User: The target is a GlcG/HbpS family heme-binding protein from Nitrobacter vulgaris. Its site mixes greasy side chains with arginines, so a binder has to cover nonpolar surface while accommodating positive charge.

Target: MLSLLKARKIVDQATRRARELGVNISVAVCDNTGRLVALNQMDRSRGWEADRCSIGKAVAAAVSGLPSDRLMERLQRHGLRPISYVVPPRGQRGGLPVFQRGVVQGGCGVSGSATEAQDEECARAGIAAIEETIIESAPGGARSDIFIENRDVK

Starting minibinder: MDMEDLYFAKKLSEFAKKQIEKIKNILENDPEIDPLDREILKKLLKYYEKMVEKYEKLMHELFGN

Backbone model:
């Protein structure tokens, strides 16, 4: 299950990316059951129903394991509606699945950027904040952050 | 809970019920469906069924015996 701590890291990093791009977003993270875990709505986010749209994109990705626009393409082939009742005005791009150890644990959805590509870029940046890397740091090696308060370099 | 919140919950439940009906029909009647789409539709069905269940529990708590 996707923890609140990890969900907070995702939404905070997505928000940082939005600031770098000069856009104002809503970003949502849900777990693999579609339950909302974290949401950041920037003060100047003014997109149509950006909070609800971001949640819908997150749920779409979490449930399907696909980017939200890829899910929509498949749903349309079957005459099905978007997973959310509220339809994002700029399109369905901006939701990405959150994988942990190869398993979908949730979804991250962004709405309110100037373009769909920016929505997805913000979501990707957020997810990157918690992606496991192959860390081959010495196990049991003392972390340098523990030493920082006593470090006196001259 | 105000009437606007109840109206929205009702609309969500009605939307989910329509999707459930369509998804069940597809799963039962399309033997050549893409296997990935079949798995996705099964997950969507479960998601929508839980959404309807939440609404029905809410109604029972508010107006039930």
């Amino acid at each position: 299950m996707l923890s609140l701590l990890k969900a907070r890291k995702i939404v905070d990093q997505a928000t940082r990316r939005a600031r770098e791009l000069g856009v104002n977003i809503s970003v949502a993270v849900c777990d693999n059951t579609g339950r909302l875990v974290a949401l950041n709505q920037m003060d100047r986010s003014r997109g149509w129903e950006a909070d609800r749209c971001s949640i819908g994109k997150a749920v779409a990705a979490a449930v399907s394991g696909l980017p939200s626009d890829r899910l929509m393409e498949r749903l349309q082939r079957h005459g099905l509606r978007p997973i959310s009742y509220v339809v994002p005005p700029r399109g369905q791009r901006g939701g990405l699945p959150v994988f942990q150890r190869g398993v979908v644990q949730g979804g991250c959805g962004v709405s309110g950027s100037a373009t769909e590509a920016q929505d997805e870029e913000c979501a990707r940046a957020g997810i990157a904040a918690i992606e496991e890397t192959i860390i081959e740091s010495a196990p049991g090696g003392a972390r340098s952050d523990i030493f920082i308060e006593n470090r006196d370099v001259k | 809970m105000d009437m606007e919140d109840l109206y929205f919950a009702k609309k969500l439940s009605e939307f989910a019920k329509k999707q459930i009906e369509k998804i069940k029909n597809i799963l039962e009647n399309d033997p050549e469906i893409d296997p990935l789409d079949r798995e996705i539709l099964k997950k969507l069905l479960k998601y929508y069924e839980k959404m309807v269940e939440k609404y029905e529990k809410l109604m029972h708590e508010l107006f039930g015996n």

Model: All structures and changes in binding here are computed, and none is confirmed by measurement. Each mutant is compared with the reference, the best design so far.

User: Binder F15 rests against target R81 and Y85, while binder D37 forms salt bridges with R74 and R77 and hydrogen-bonds to H78. Is F15L/D37Y favourable?

Model: No, it is predicted to be highly unfavourable, with no reliable binding geometry. Losing either the aromatic ring or the carboxylate could be responsible.

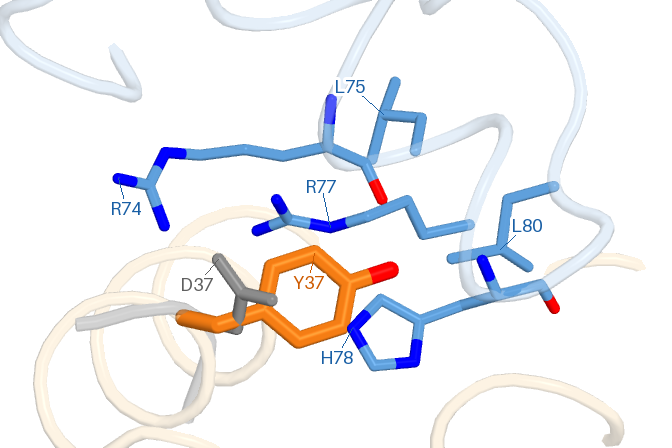
D37Y overlaid on the earlier pose near R74, R77 and H78, with the old side chain gray, the new one orange and target residues blue. Only one of the repeated predictions is pictured each time, with dashes for its possible hydrogen bonds; the text follows the consensus of the predictions, so the two can differ.

User: Binder Q19, in the first helix, hydrogen-bonds to the backbone of target R81. Does Q19E weaken binding?

Model: No, predicted binding is stronger. Glutamate keeps that bond and also lies against R81, whose positive charge probably suits it. This mutant becomes the reference.

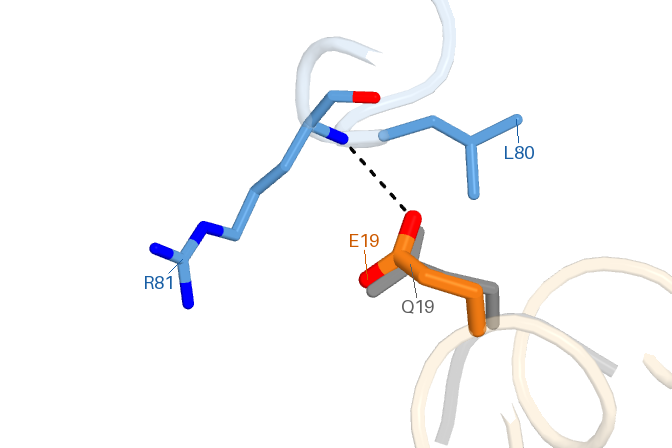
Q19E beside target L80 and R81.

User: Binder F8 contacts target R52 and Y85, and D34, in the binder's loop, pairs with target R74. How would F8Q/D34Y fare?

Model: Likely on par with the reference, which stays. Q8 hydrogen-bonds to R52, Y34 only grazes R77, and binder D37 loses its packing against H78. The new bond may offset the losses, or those contacts may matter little.

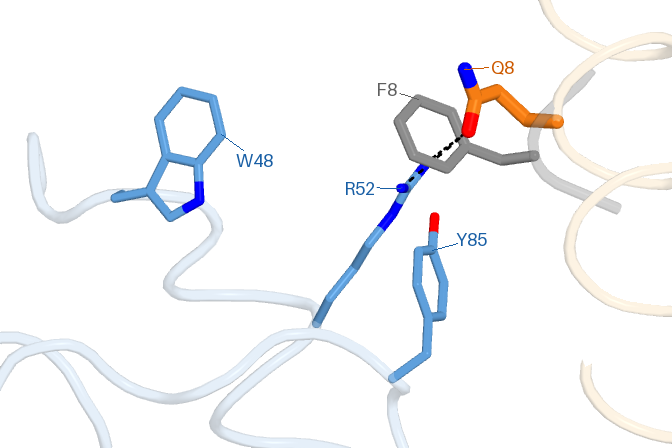
F8Q with target W48, R52 and Y85.

User: Binder K22 lies against target L80, and L44, in the second helix, against target L75 and I83. Is K22Q/L44A a helpful change?

Model: No, the prediction is much worse and gives no dependable pose. Alanine may leave a hole in the hydrophobic interface, though K22Q could contribute too.

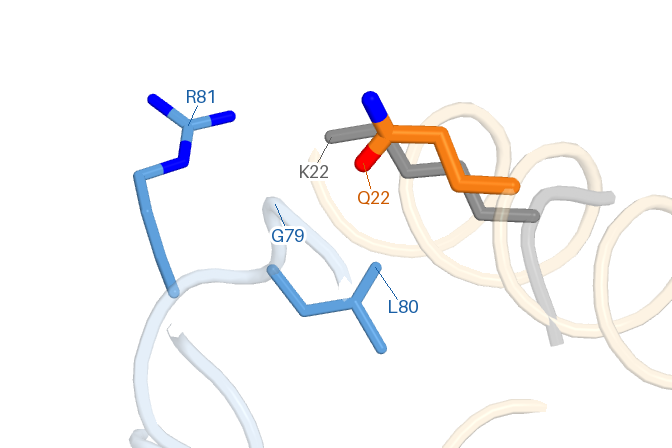
K22Q near target G79, L80 and R81.

User: Binder L41 only brushes target L75 and L80. Does L41R make a weaker binder?

Model: Yes, far weaker in the prediction, with no convincing complex. Arginine probably brings a bulky charge into greasy surroundings near target R74, so even a light contact can be restrictive.

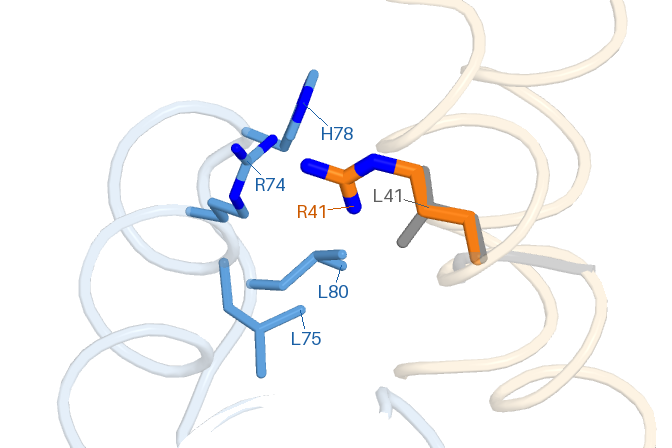
L41R overlaid on the earlier pose among target R74, L75, H78 and L80.

User: Back at binder K22, against target L80, how would K22E compare?

Model: Likely worse than the reference. Glutamate just skims G79 and L80, binder I40 loses contact with target S64, and binder K18 now sits near the like charge of R81. Lysine's long carbon chain may cover L80 better.

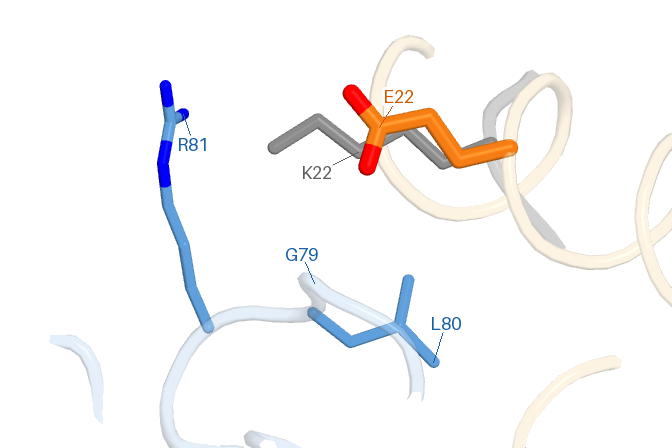
K22E near target G79, L80 and R81.

User: Binder F15 meets target R81 and Y85, and D37 holds R74 and H78. Is F15Y/D37H favourable?

Model: No, it is predicted to be strongly unfavourable, and the binder finds no well-defined placement. Histidine gives up the negative charge facing R74, and tyrosine adds a hydroxyl that may not fit. Their effects cannot be separated.

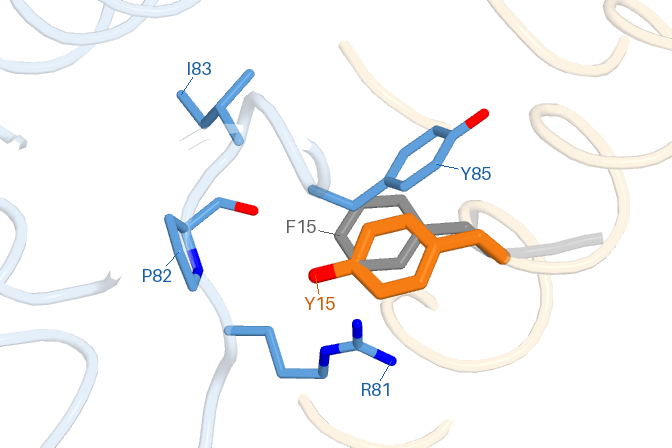
F15Y overlaid on the earlier pose beside target R81, P82, I83 and Y85.

User: D37E/L41M alters the binder aspartate at target R74 and H78 and the leucine near L75 and L80. Is binding weaker?

Model: Yes, much weaker by prediction, with no trustworthy pose. Charge and hydrophobicity are preserved, which suggests that length or shape matters at one or both positions.

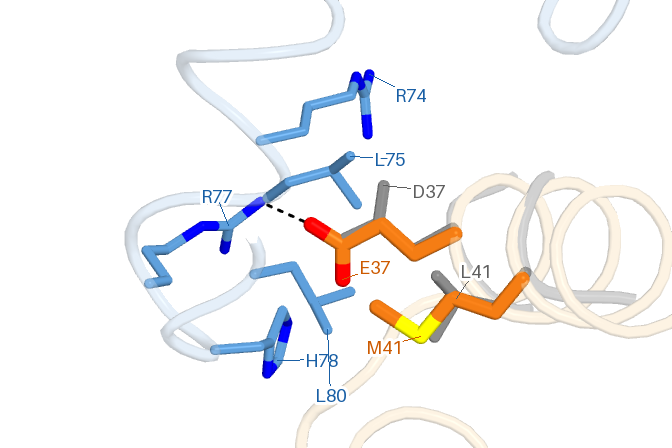
D37E/L41M with target R74, L75, R77, H78 and L80.

User: Neither binder K18 nor K54 has a persistent target contact. How would K18E/K54D do?

Model: Likely better, and it becomes the reference. E18 forms a salt bridge with target R81, as E19 now does, although binder K22 also comes near that arginine. D54 stays out of contact. A better charge match is plausible, but neither mutation can be credited alone.

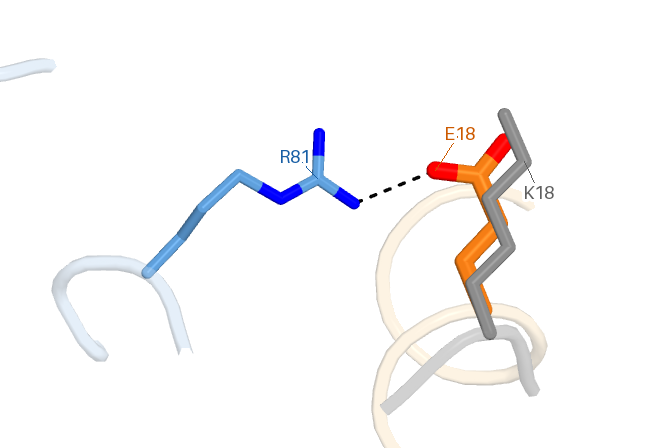
K18E beside target R81.

User: Binder K50, in the second helix, also lacks a lasting contact. Is K50R favourable?

Model: It is predicted to be neutral, so the reference stays. Arginine hydrogen-bonds to target T33 and lies against T33 and R35. Repulsion from R35 may cancel that gain, and binder F8 loses the contact it has with target W48 in the reference.

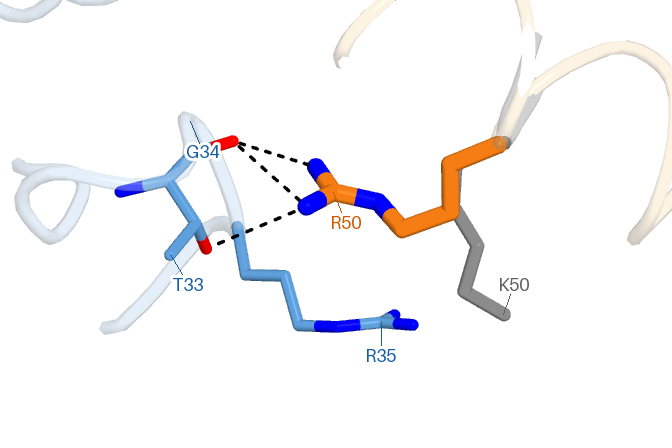
K50R near target T33, G34 and R35.

User: Binder L12 leans on target Y85. Does L12Q weaken binding?

Model: No, predicted binding is equivalent, and the mutation is not kept. Glutamine hardly reaches Y85, and binder F8 loses W48. These contacts seem to contribute little.

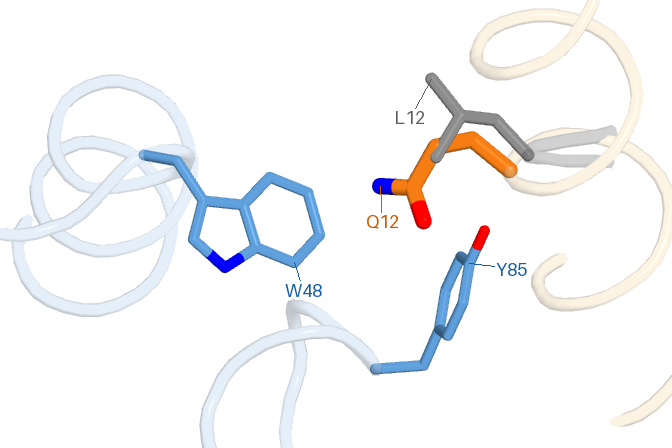
L12Q with target W48 and Y85.

User: Binder F8 touches target W48, R52 and Y85, and E18 pairs with R81. How would F8L/E18N fare?

Model: Likely level with the reference, which stands. L8 keeps W48, and binder L12 picks up R52. Both salt bridges to R81 vanish, but so does K22's close approach to it. The earlier gain may therefore owe more to removing lysines than to those bridges.

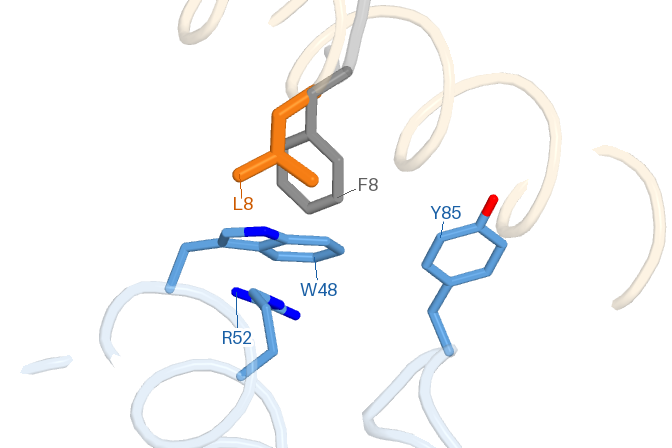
F8L with target W48, R52 and Y85.

User: Binder Y48 makes only glancing contact with target P82 and I83. Is Y48H favourable?

Model: No, the predicted loss is large. Histidine makes no sustained contact, binder Y47 now meets I83, and binder F8 and I40 lose target W48 and L71. Tyrosine's slight contact hardly explains this; perhaps its larger ring supports the surrounding packing.

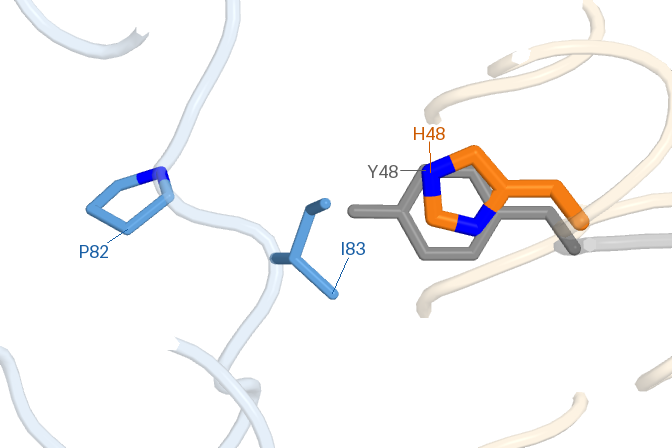
Y48H near target P82 and I83.

User: Binder K22 now hydrogen-bonds to the target's G79 backbone and covers L80, close to R81. Does K22D give a weaker binder?

Model: Yes, it is predicted to be weaker. Aspartate loses the hydrogen bond and scarcely reaches L80, and binder F8 loses W48. As with glutamate, lysine's reach seems worth more than a charge that complements R81.

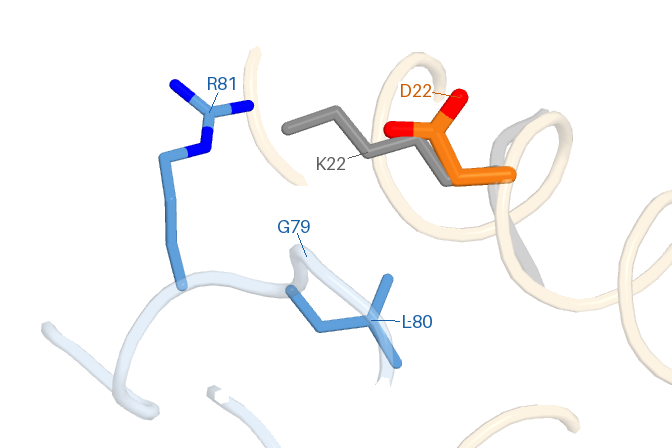
K22D near target G79, L80 and R81.

User: I33, in the binder's loop, sits against target H78. How would I33L compare?

Model: Likely on par, leaving the reference unchanged. Leucine meets H78 only lightly, and binder D37 loses its packing there, so a snug fit at this spot appears optional.

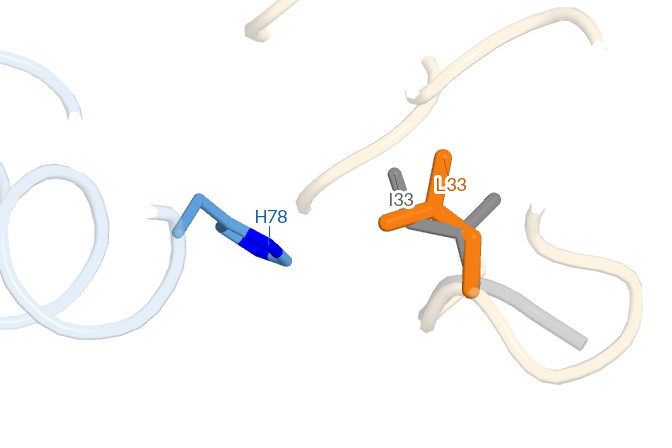
I33L beside target H78.

User: Is I33V, which shortens that same side chain against H78, favourable?

Model: It is predicted to be neither helpful nor harmful, and is not kept. Valine just brushes H78, and binder I26 loses target L80. The position seems to tolerate different aliphatic shapes.

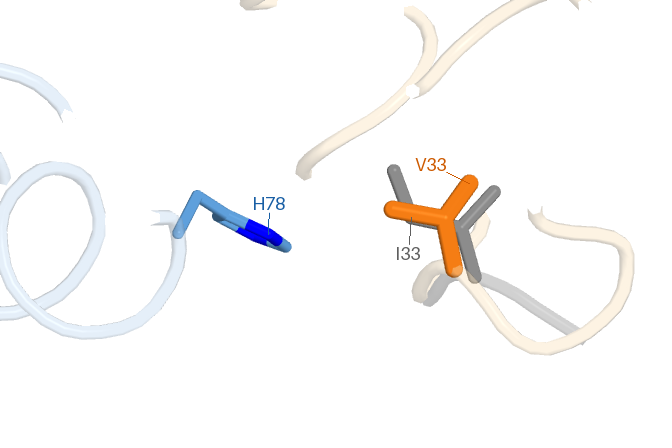
I33V beside target H78.

User: Which design is best overall, and what does this target want?

Model: The best carries K18E/Q19E/K54D. It has a confidently modelled interface and is predicted to bind far better than the start.

Final design: MDMEDLYFAKKLSEFAKEEIEKIKNILENDPEIDPLDREILKKLLKYYEKMVEDYEKLMHELFGN

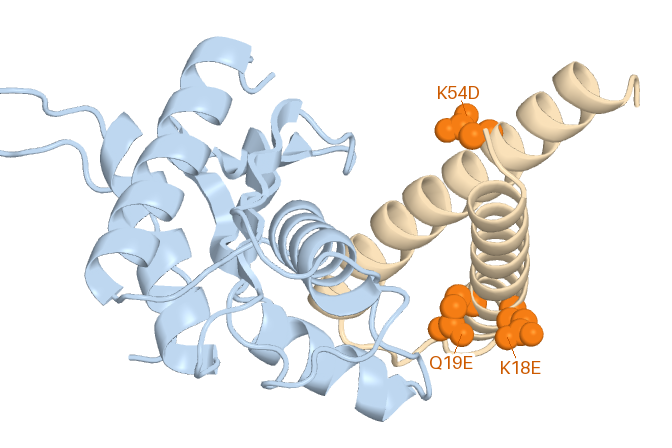
The final complex, with the target pale blue, the binder pale orange and side chains that differ from the start as orange spheres.

The predictions favor glutamate at binder position 19, beside target R81, and acids in place of lysines at 18 and 54, taken together. Negative charge does not help everywhere, though: position 22 prefers lysine, reaching across target L80 to G79.

They also favor keeping binder L41 and Y48, despite their light contacts. F15 against target R81 and Y85, D37 at R74 and H78, and L44 against L75 and I83 appear to carry the interface too, calling for an aromatic ring, a short acid and a sizeable hydrophobe. That is less certain, since each is changed only alongside another mutation.

Binder positions 8, 12, 33, 34 and 50 look tolerant. The changes to avoid are arginine at 41, histidine at 48 and acids at 22.